# Mutating an antibody against YaaL

The target is YaaL from Salisediminibacterium (possibly one domain of it): MFSRKGKMRREKDAELIALLDRFKRQADEQDARIHQSVNASPEIERQSKLARAKYYFLLREARHRRTRFQ

The starting antibody Fv, with heavy (H:) and light (L:) chains each numbered sequentially and target residues left unprefixed, is: VH: EVQLVESGGGLVKPGGSLRLSCAASGFTFSNEFMNWVRQAPGKGLEWVGRIASKASSYPTDYAAPVKGRFTISRDDSKNTLYLQMNSLKSEDTAVYYCTTEILSFSNAEFREYWGQGTLVTVSS VL: QSVLTQPPSVSGAPGQRVTISCTGSSSKNGDGIVFYWYQQLPGTAPKLIIYGDDQRASGVPDRFSASKSGPSASLAITGLQAEDEADYYCQSFDLRNPDNDVFGTGTKVTVL

Co-folded model of the target and the binder:
């Protein structure tokens, strides 16, 4: 029988996994735009860097996340 | 330039204690989590534990073989990570590394830094 | 007792391709498991070469690549060079169990 705290932990874990997957897909899509472009604009390059930085930040946080239910 | 320098390794008898230090420079130490990883001579890598950043109020986590015997702490005013090892066993013999992950948002760079390691030998 | 199994050694001639497998004992489909790869040259500390399953770390040549297939991961080195002779470790962490950072058993790459 799962505890209420354990159920909330699993739900938050699933949300985190989904968010991480989405950020990775967005970063990969922006990288694909750069590779498909002969002359990528500064704005496209900035968007690609931002998407990758968001993914890196979340990946680092996810790796070091603890069972603190706050 | 980011640097991590471990110290405090040496020879100690079973049941003894030893404290390792990791001096950090070249980044904002208080923003980063820190890990200890060890490698027995001729063997593979084993995660020992981690301590989170100031923003998370410094929670710690440990691998099962060391839980209850090892304590990770940090002093952000001295940019120093510590590993207190008590009740040492022969299977704790290893080179101990401190590591950290640093993200540069401006460059979208993710780097992981390791110290050179310090050898702990637990032997009669 | 979680372990990631790697072949103990692989070898190749200069210019060839080698691959290193990394397999967990779990039957899970790999959802929520993230892989990293490390290179350890003789007498040195490990160096991160791949993170987030397939992303090369800064300064790592593009002849290094990695992929994930379910609960398994693979590292490929193309255009093999003498300087690639090292020990290689995969590492995984499970987003559902953050206390479980697991390193692989290690693979020695030999350049013939």

All structures and outcomes here are predictions from a structural model, and none has been measured.

## A to Y at position H:108

Q: Is predicted binding increased, decreased or unchanged by A to Y at position H:108?

A: Essentially unchanged, so the starting design remains the baseline. In CDR-H3, H:A108 rests against K49 and R52. Tyrosine keeps K49 and trades R52 for L50 and A53, while H:F105 loses A53. The larger ring seems only to redistribute the packing.

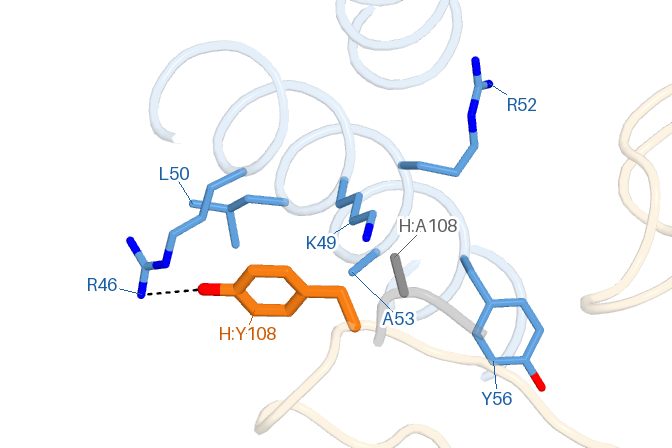
A to Y at position H:108 near K49, L50, R52 and A53, with the old side chain gray, the new one orange and target residues blue. Throughout, dashed lines are the polar contacts of just the one model drawn; the discussion ignores those that don't recur across predictions.

## L to I at position L:95

Q: Suppose L to I at position L:95 is introduced. What happens to binding?

A: It is predicted to improve, and this variant becomes the baseline. The CDR-L3 leucine touches I17 and A62, whereas isoleucine lies against D13, L16 and I17. Both are hydrophobic and equal in size, so branching nearer the backbone probably suits this stretch of helix better. H:W47 also gains contact with R66.

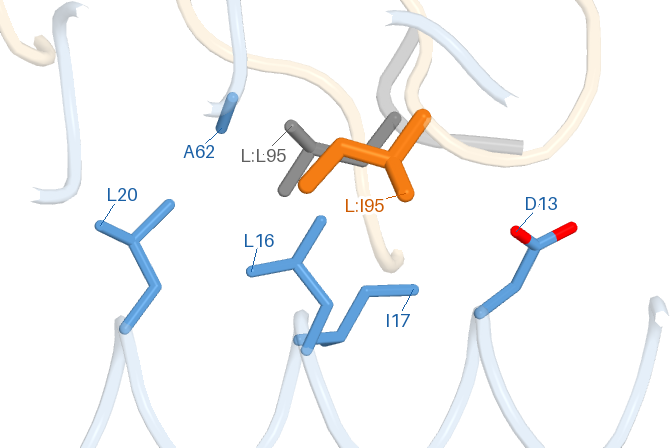
L to I at position L:95, with D13, L16, I17 and A62.

## D to E at position L:101

Q: How does D to E at position L:101 change the interaction?

A: It likely doesn't, and the baseline stays. In the baseline, this CDR-L3 aspartate only grazes R66. The longer glutamate forms a salt bridge with R63, but H:R50 also comes close to that arginine, and their repulsion may offset the gain.

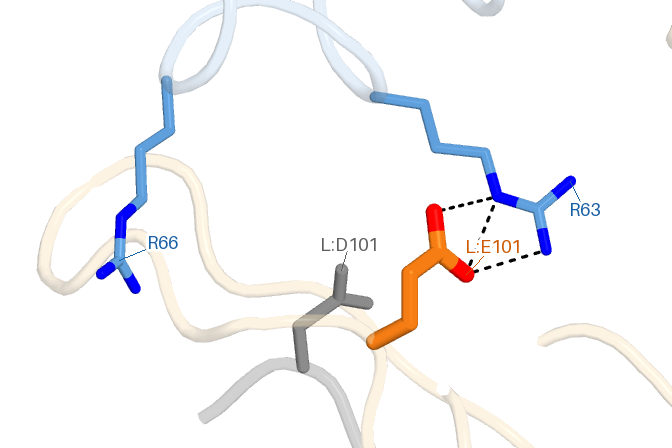
D to E at position L:101, with R63 and R66.

## F to W at position H:33

Q: Is F to W at position H:33 harmful or helpful?

A: Neither, by prediction, so it is not kept. Both rings pack against H64 from CDR-H1. Tryptophan finds no new partner for its extra surface, and the loss of contacts from H:W47 and L:P98 to R66 has little apparent cost.

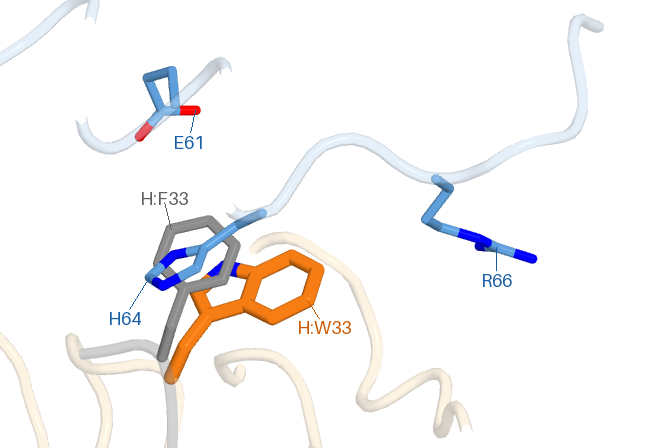
F to W at position H:33, with E61, H64 and R66.

## Y to F at position L:51

Q: Is there any binding penalty from Y to F at position L:51?

A: None; the model predicts a bonus, making this the new baseline. The framework tyrosine packs against target Y56 and hydrogen bonds to it. Phenylalanine gives up that bond, keeps the packing and adds L59. This patch may prefer a nonpolar neighbor, since a hydroxyl must shed water to enter it. Nearby, H:F105 moves from F57 toward L50 and K54.

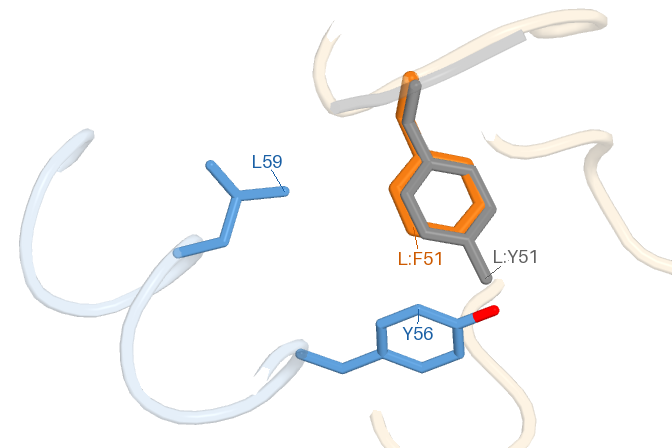
Y to F at position L:51, with target Y56 and L59.

## A to T at position H:52

Q: Does A to T at position H:52 raise predicted binding, lower it or leave it unchanged?

A: It leaves it about the same, and the baseline holds. The CDR-H2 alanine just brushes T67, and threonine has no lasting target contact, so there seems little to gain or lose.

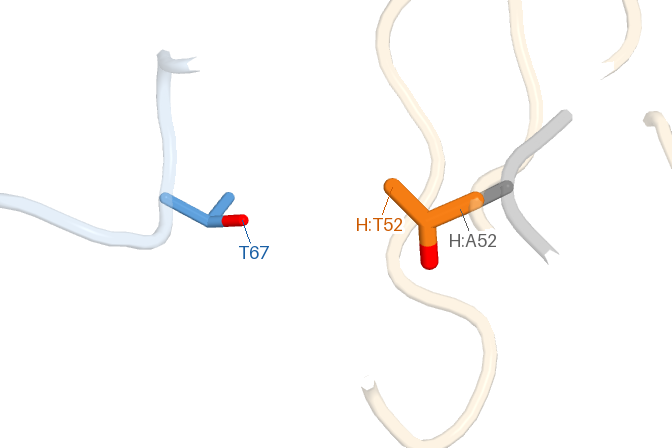
A to T at position H:52, with T67.

## S to T at position H:106

Q: Suppose the binder carries S to T at position H:106. What happens?

A: Probably little change in predicted binding, so serine stays. Either residue only skims K49 from CDR-H3, leaving the added methyl group little to pack against. A new hydrogen bond elsewhere, from H:S56 to R68, brings no evident benefit.

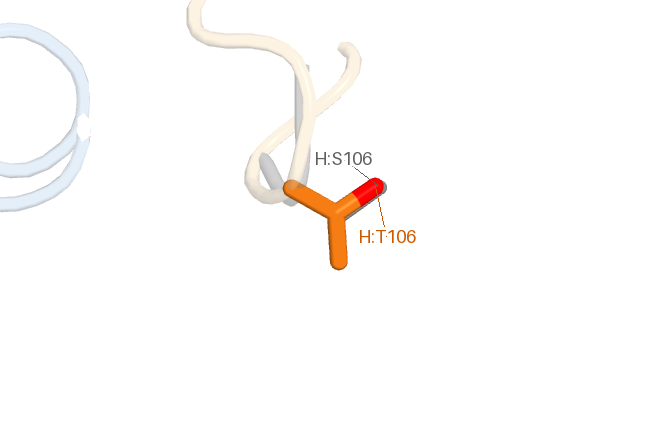
S to T at position H:106, with no target residue close enough to be drawn.

## R to L at position H:50 and G to F at position L:52

Q: How do R to L at position H:50 and G to F at position L:52 together change the interaction?

A: They are predicted to weaken it greatly, and both are dropped. In CDR-H2, leucine removes a positive charge near R66 but exchanges packing on H64 for T67. In CDR-L2, glycine lies lightly against K24, Y55 and L59, while phenylalanine presses on L59. The hydrogen bond from L:Y38 to R63 disappears, as does the contact of L:I95 with L16. The ring may crowd the interface, but this variant cannot separate the two mutations.

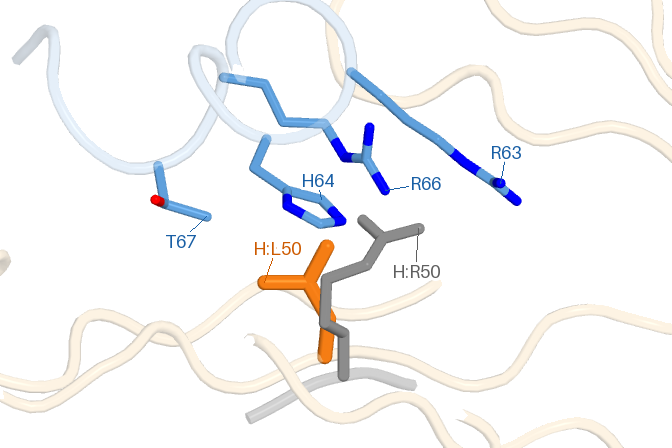
R to L at position H:50, with R63, H64, R66 and T67.

## G to W at position L:52

Q: Is G to W at position L:52 harmful or helpful?

A: Very harmful, the model predicts, so the baseline stands. Where glycine makes only glancing contact, tryptophan packs against L20 and L59 and hydrogen bonds to Y55. However, H:E101 loses its hydrogen bond to H64, and H:F105 leaves L50. Both variants with a ring here fare badly, suggesting that the site lacks room or that the loop needs glycine's backbone freedom.

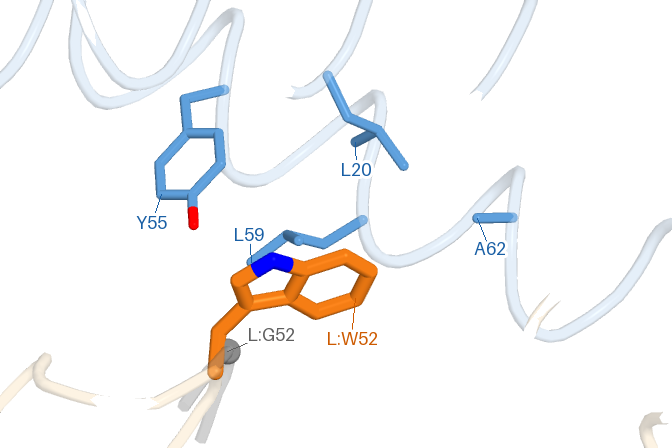
G to W at position L:52, with L20, Y55, L59 and A62.

## F to Y at position H:33

Q: Does F to Y at position H:33 carry any binding penalty?

A: None is predicted, and no bonus either, so it is not adopted. Phenylalanine now lies against H64, T67 and R68. Tyrosine packs against E61 and H64 and hydrogen bonds to E61 and R68. Those bonds may merely replace ones that these charged groups make with water.

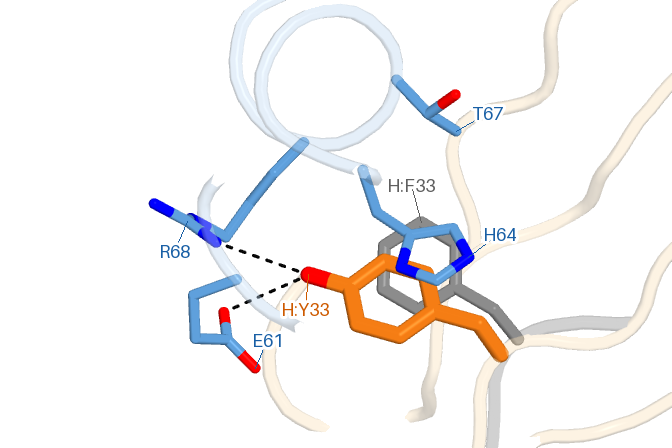
F to Y at position H:33, with E61, H64, T67 and R68.

## F to W at position H:33, with L:F51 present

Q: On the current baseline, is predicted binding increased, decreased or unchanged by F to W at position H:33?

A: About unchanged, and phenylalanine stays. Tryptophan keeps H64 but gives up T67 and R68, and H:D61 loses its salt bridge with R66. The contacts don't explain why this costs so little, though every aromatic tried here retains H64.

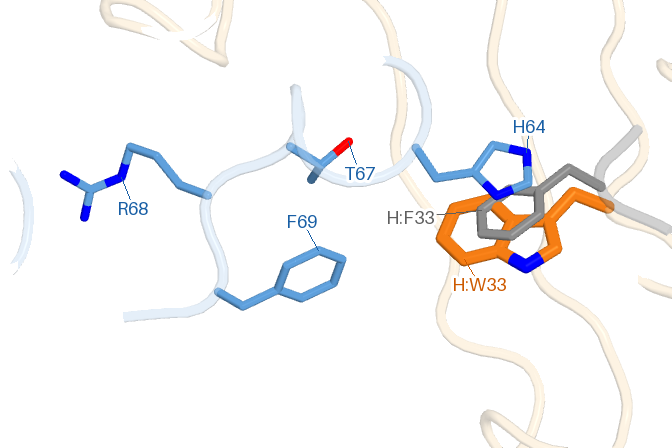
F to W at position H:33, with H64, T67, R68 and F69.

## G to Y at position L:32

Q: Suppose G to Y at position L:32 is introduced. What happens to binding?

A: It is predicted to weaken, so glycine is retained. This CDR-L1 glycine scarcely reaches I17. Tyrosine packs against I17 and hydrogen bonds to D21, but L:F93 loses L59 and L:I95 loses D13. The ring may gain its contacts by disturbing better ones in CDR-L3.

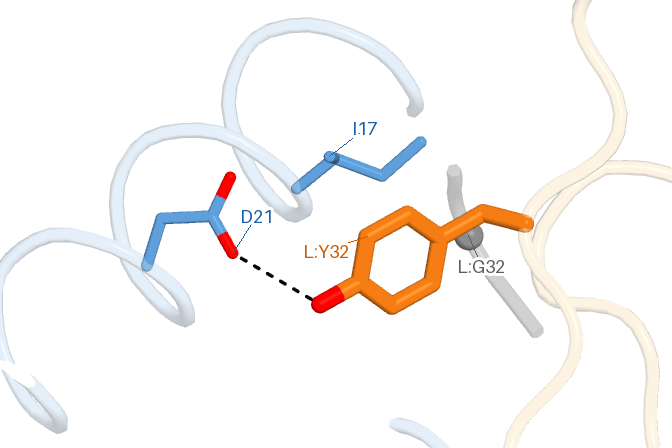
G to Y at position L:32, with I17 and D21.

## P to L at position H:59 and D to G at position L:101

Q: How do P to L at position H:59 and D to G at position L:101 affect the interaction?

A: They likely leave it much as it is, and neither is kept. The CDR-H2 proline grazes T67, whereas leucine packs against R68. Glycine at L:101 loses the aspartate's faint contact with R66. Each mutation may be minor, or their effects may cancel.

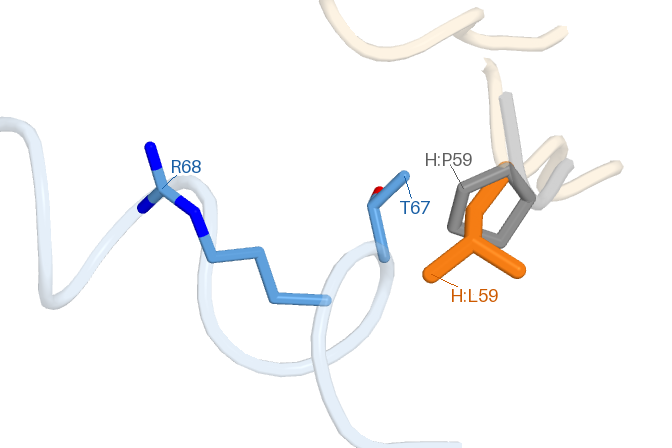
P to L at position H:59, with T67 and R68.

## S to Y at position H:56 and F to L at position L:51

Q: Is combining S to Y at position H:56 with F to L at position L:51 harmful or helpful?

A: Helpful, by prediction, and both enter the baseline. In CDR-H2, serine hardly meets R68, but tyrosine packs against it, as suits a flat ring beside an arginine. H:P59, H:D61 and H:Y62 gain contacts with R68, Q70 and R66, respectively. Leucine at L:51 releases L59 but stays on target Y56 and remains nonpolar. Either mutation, or both, could supply the gain.

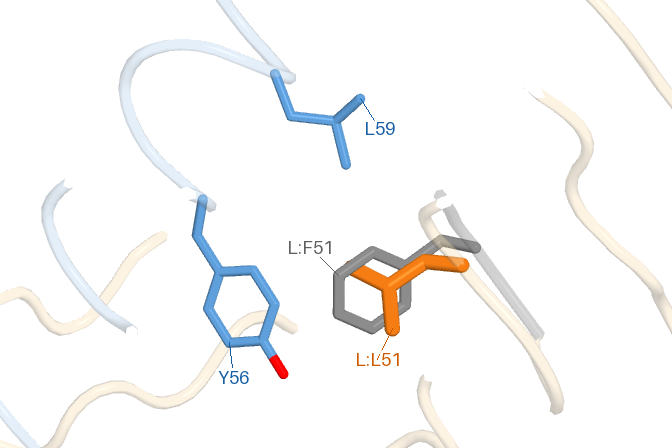
F to L at position L:51, with target Y56 and L59.

## F to Q at position H:105 and F to R at position H:110

Q: Is there any binding penalty from F to Q at position H:105 with F to R at position H:110?

A: Yes, a predicted penalty, so the baseline is kept. In CDR-H3, H:F105 covers L50, A53 and K54, while glutamine makes no sustained contact. H:F110 packs against target Y56 and R60. Arginine keeps Y56 but loses R60 and brings positive charge close to R63. Lost hydrophobic packing and repulsion are both plausible causes.

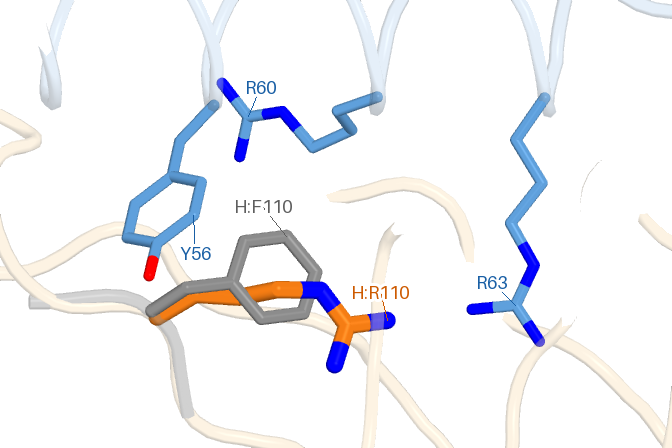
F to R at position H:110, with target Y56, R60 and R63.

## F to L at position H:105

Q: Does F to L at position H:105 raise predicted binding, lower it or leave it unchanged?

A: It leaves it about the same, and the baseline stays. Leucine only brushes A53, giving up the ring's packing on L50, A53 and K54. That packing therefore looks dispensable, which points to H:R110 in the previous variant, although glutamine's polarity could also matter.

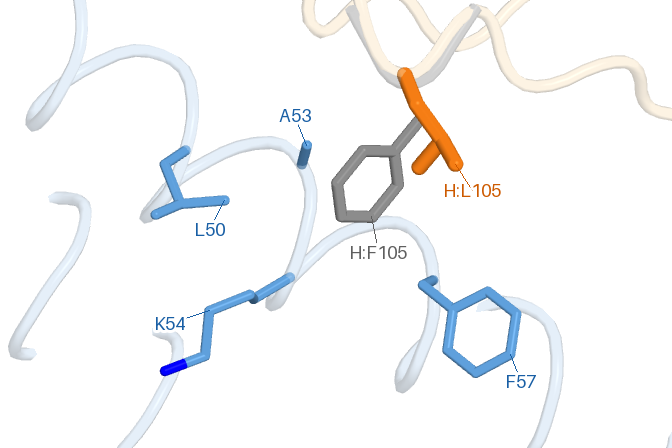
F to L at position H:105, with L50, A53, K54 and F57.

## L to Y at position L:51

Q: Suppose L to Y at position L:51 is introduced. What happens to binding?

A: It is predicted to weaken sharply, so leucine stays. Both residues pack against target Y56, and tyrosine restores the original hydrogen bond to it. Yet across the interface, H:R50 and H:Y62 lose hydrogen bonds to T67 and R66, and H:D61 leaves Q70. Tyrosine now loses to both phenylalanine and leucine, suggesting that its hydroxyl, perhaps together with its length, fits poorly here.

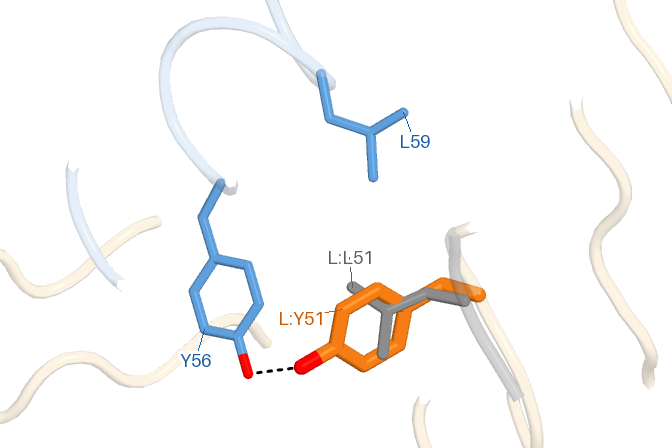
L to Y at position L:51, with target Y56 and L59.

## What YaaL wants from a binder

The best design overall is: VH: EVQLVESGGGLVKPGGSLRLSCAASGFTFSNEFMNWVRQAPGKGLEWVGRIASKAYSYPTDYAAPVKGRFTISRDDSKNTLYLQMNSLKSEDTAVYYCTTEILSFSNAEFREYWGQGTLVTVSS VL: QSVLTQPPSVSGAPGQRVTISCTGSSSKNGDGIVFYWYQQLPGTAPKLIILGDDQRASGVPDRFSASKSGPSASLAITGLQAEDEADYYCQSFDIRNPDNDVFGTGTKVTVL

It carries L to I at position L:95, Y to L at position L:51 and S to Y at position H:56. Its modelled interface is confident, and its predicted binding is far better than the starting design's.

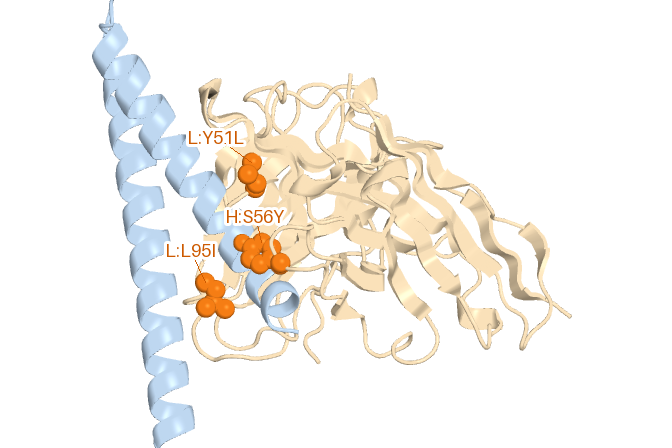
The final complex, with the target pale blue, the binder pale orange and side chains that differ from the start as orange spheres.

The predictions favor nonpolar side chains around target Y56, F57 and L59: leucine or phenylalanine at L:51, alongside H:L103, H:F110 and L:F93. They also favor isoleucine at L:95 against L16 and I17. Any of the three aromatics tried at H:33 serves beside H64. Tyrosine at H:56 is a reasonable partner for R68, though its own contribution is not isolated.

The target's basic residues meet acids: H:E32 at R60, H:E101 and H:E112 at R63, H:D61 at R66 and L:D54 at K24. These pairs are modelled but not tested by mutation, and an additional acid reaching R63 brings no predicted gain.

The predictions argue against tyrosine at L:51, bulky rings in place of L:G32 or L:G52, and, less certainly, arginine at H:110. On this target they reward close nonpolar fit more consistently than added hydrogen bonds.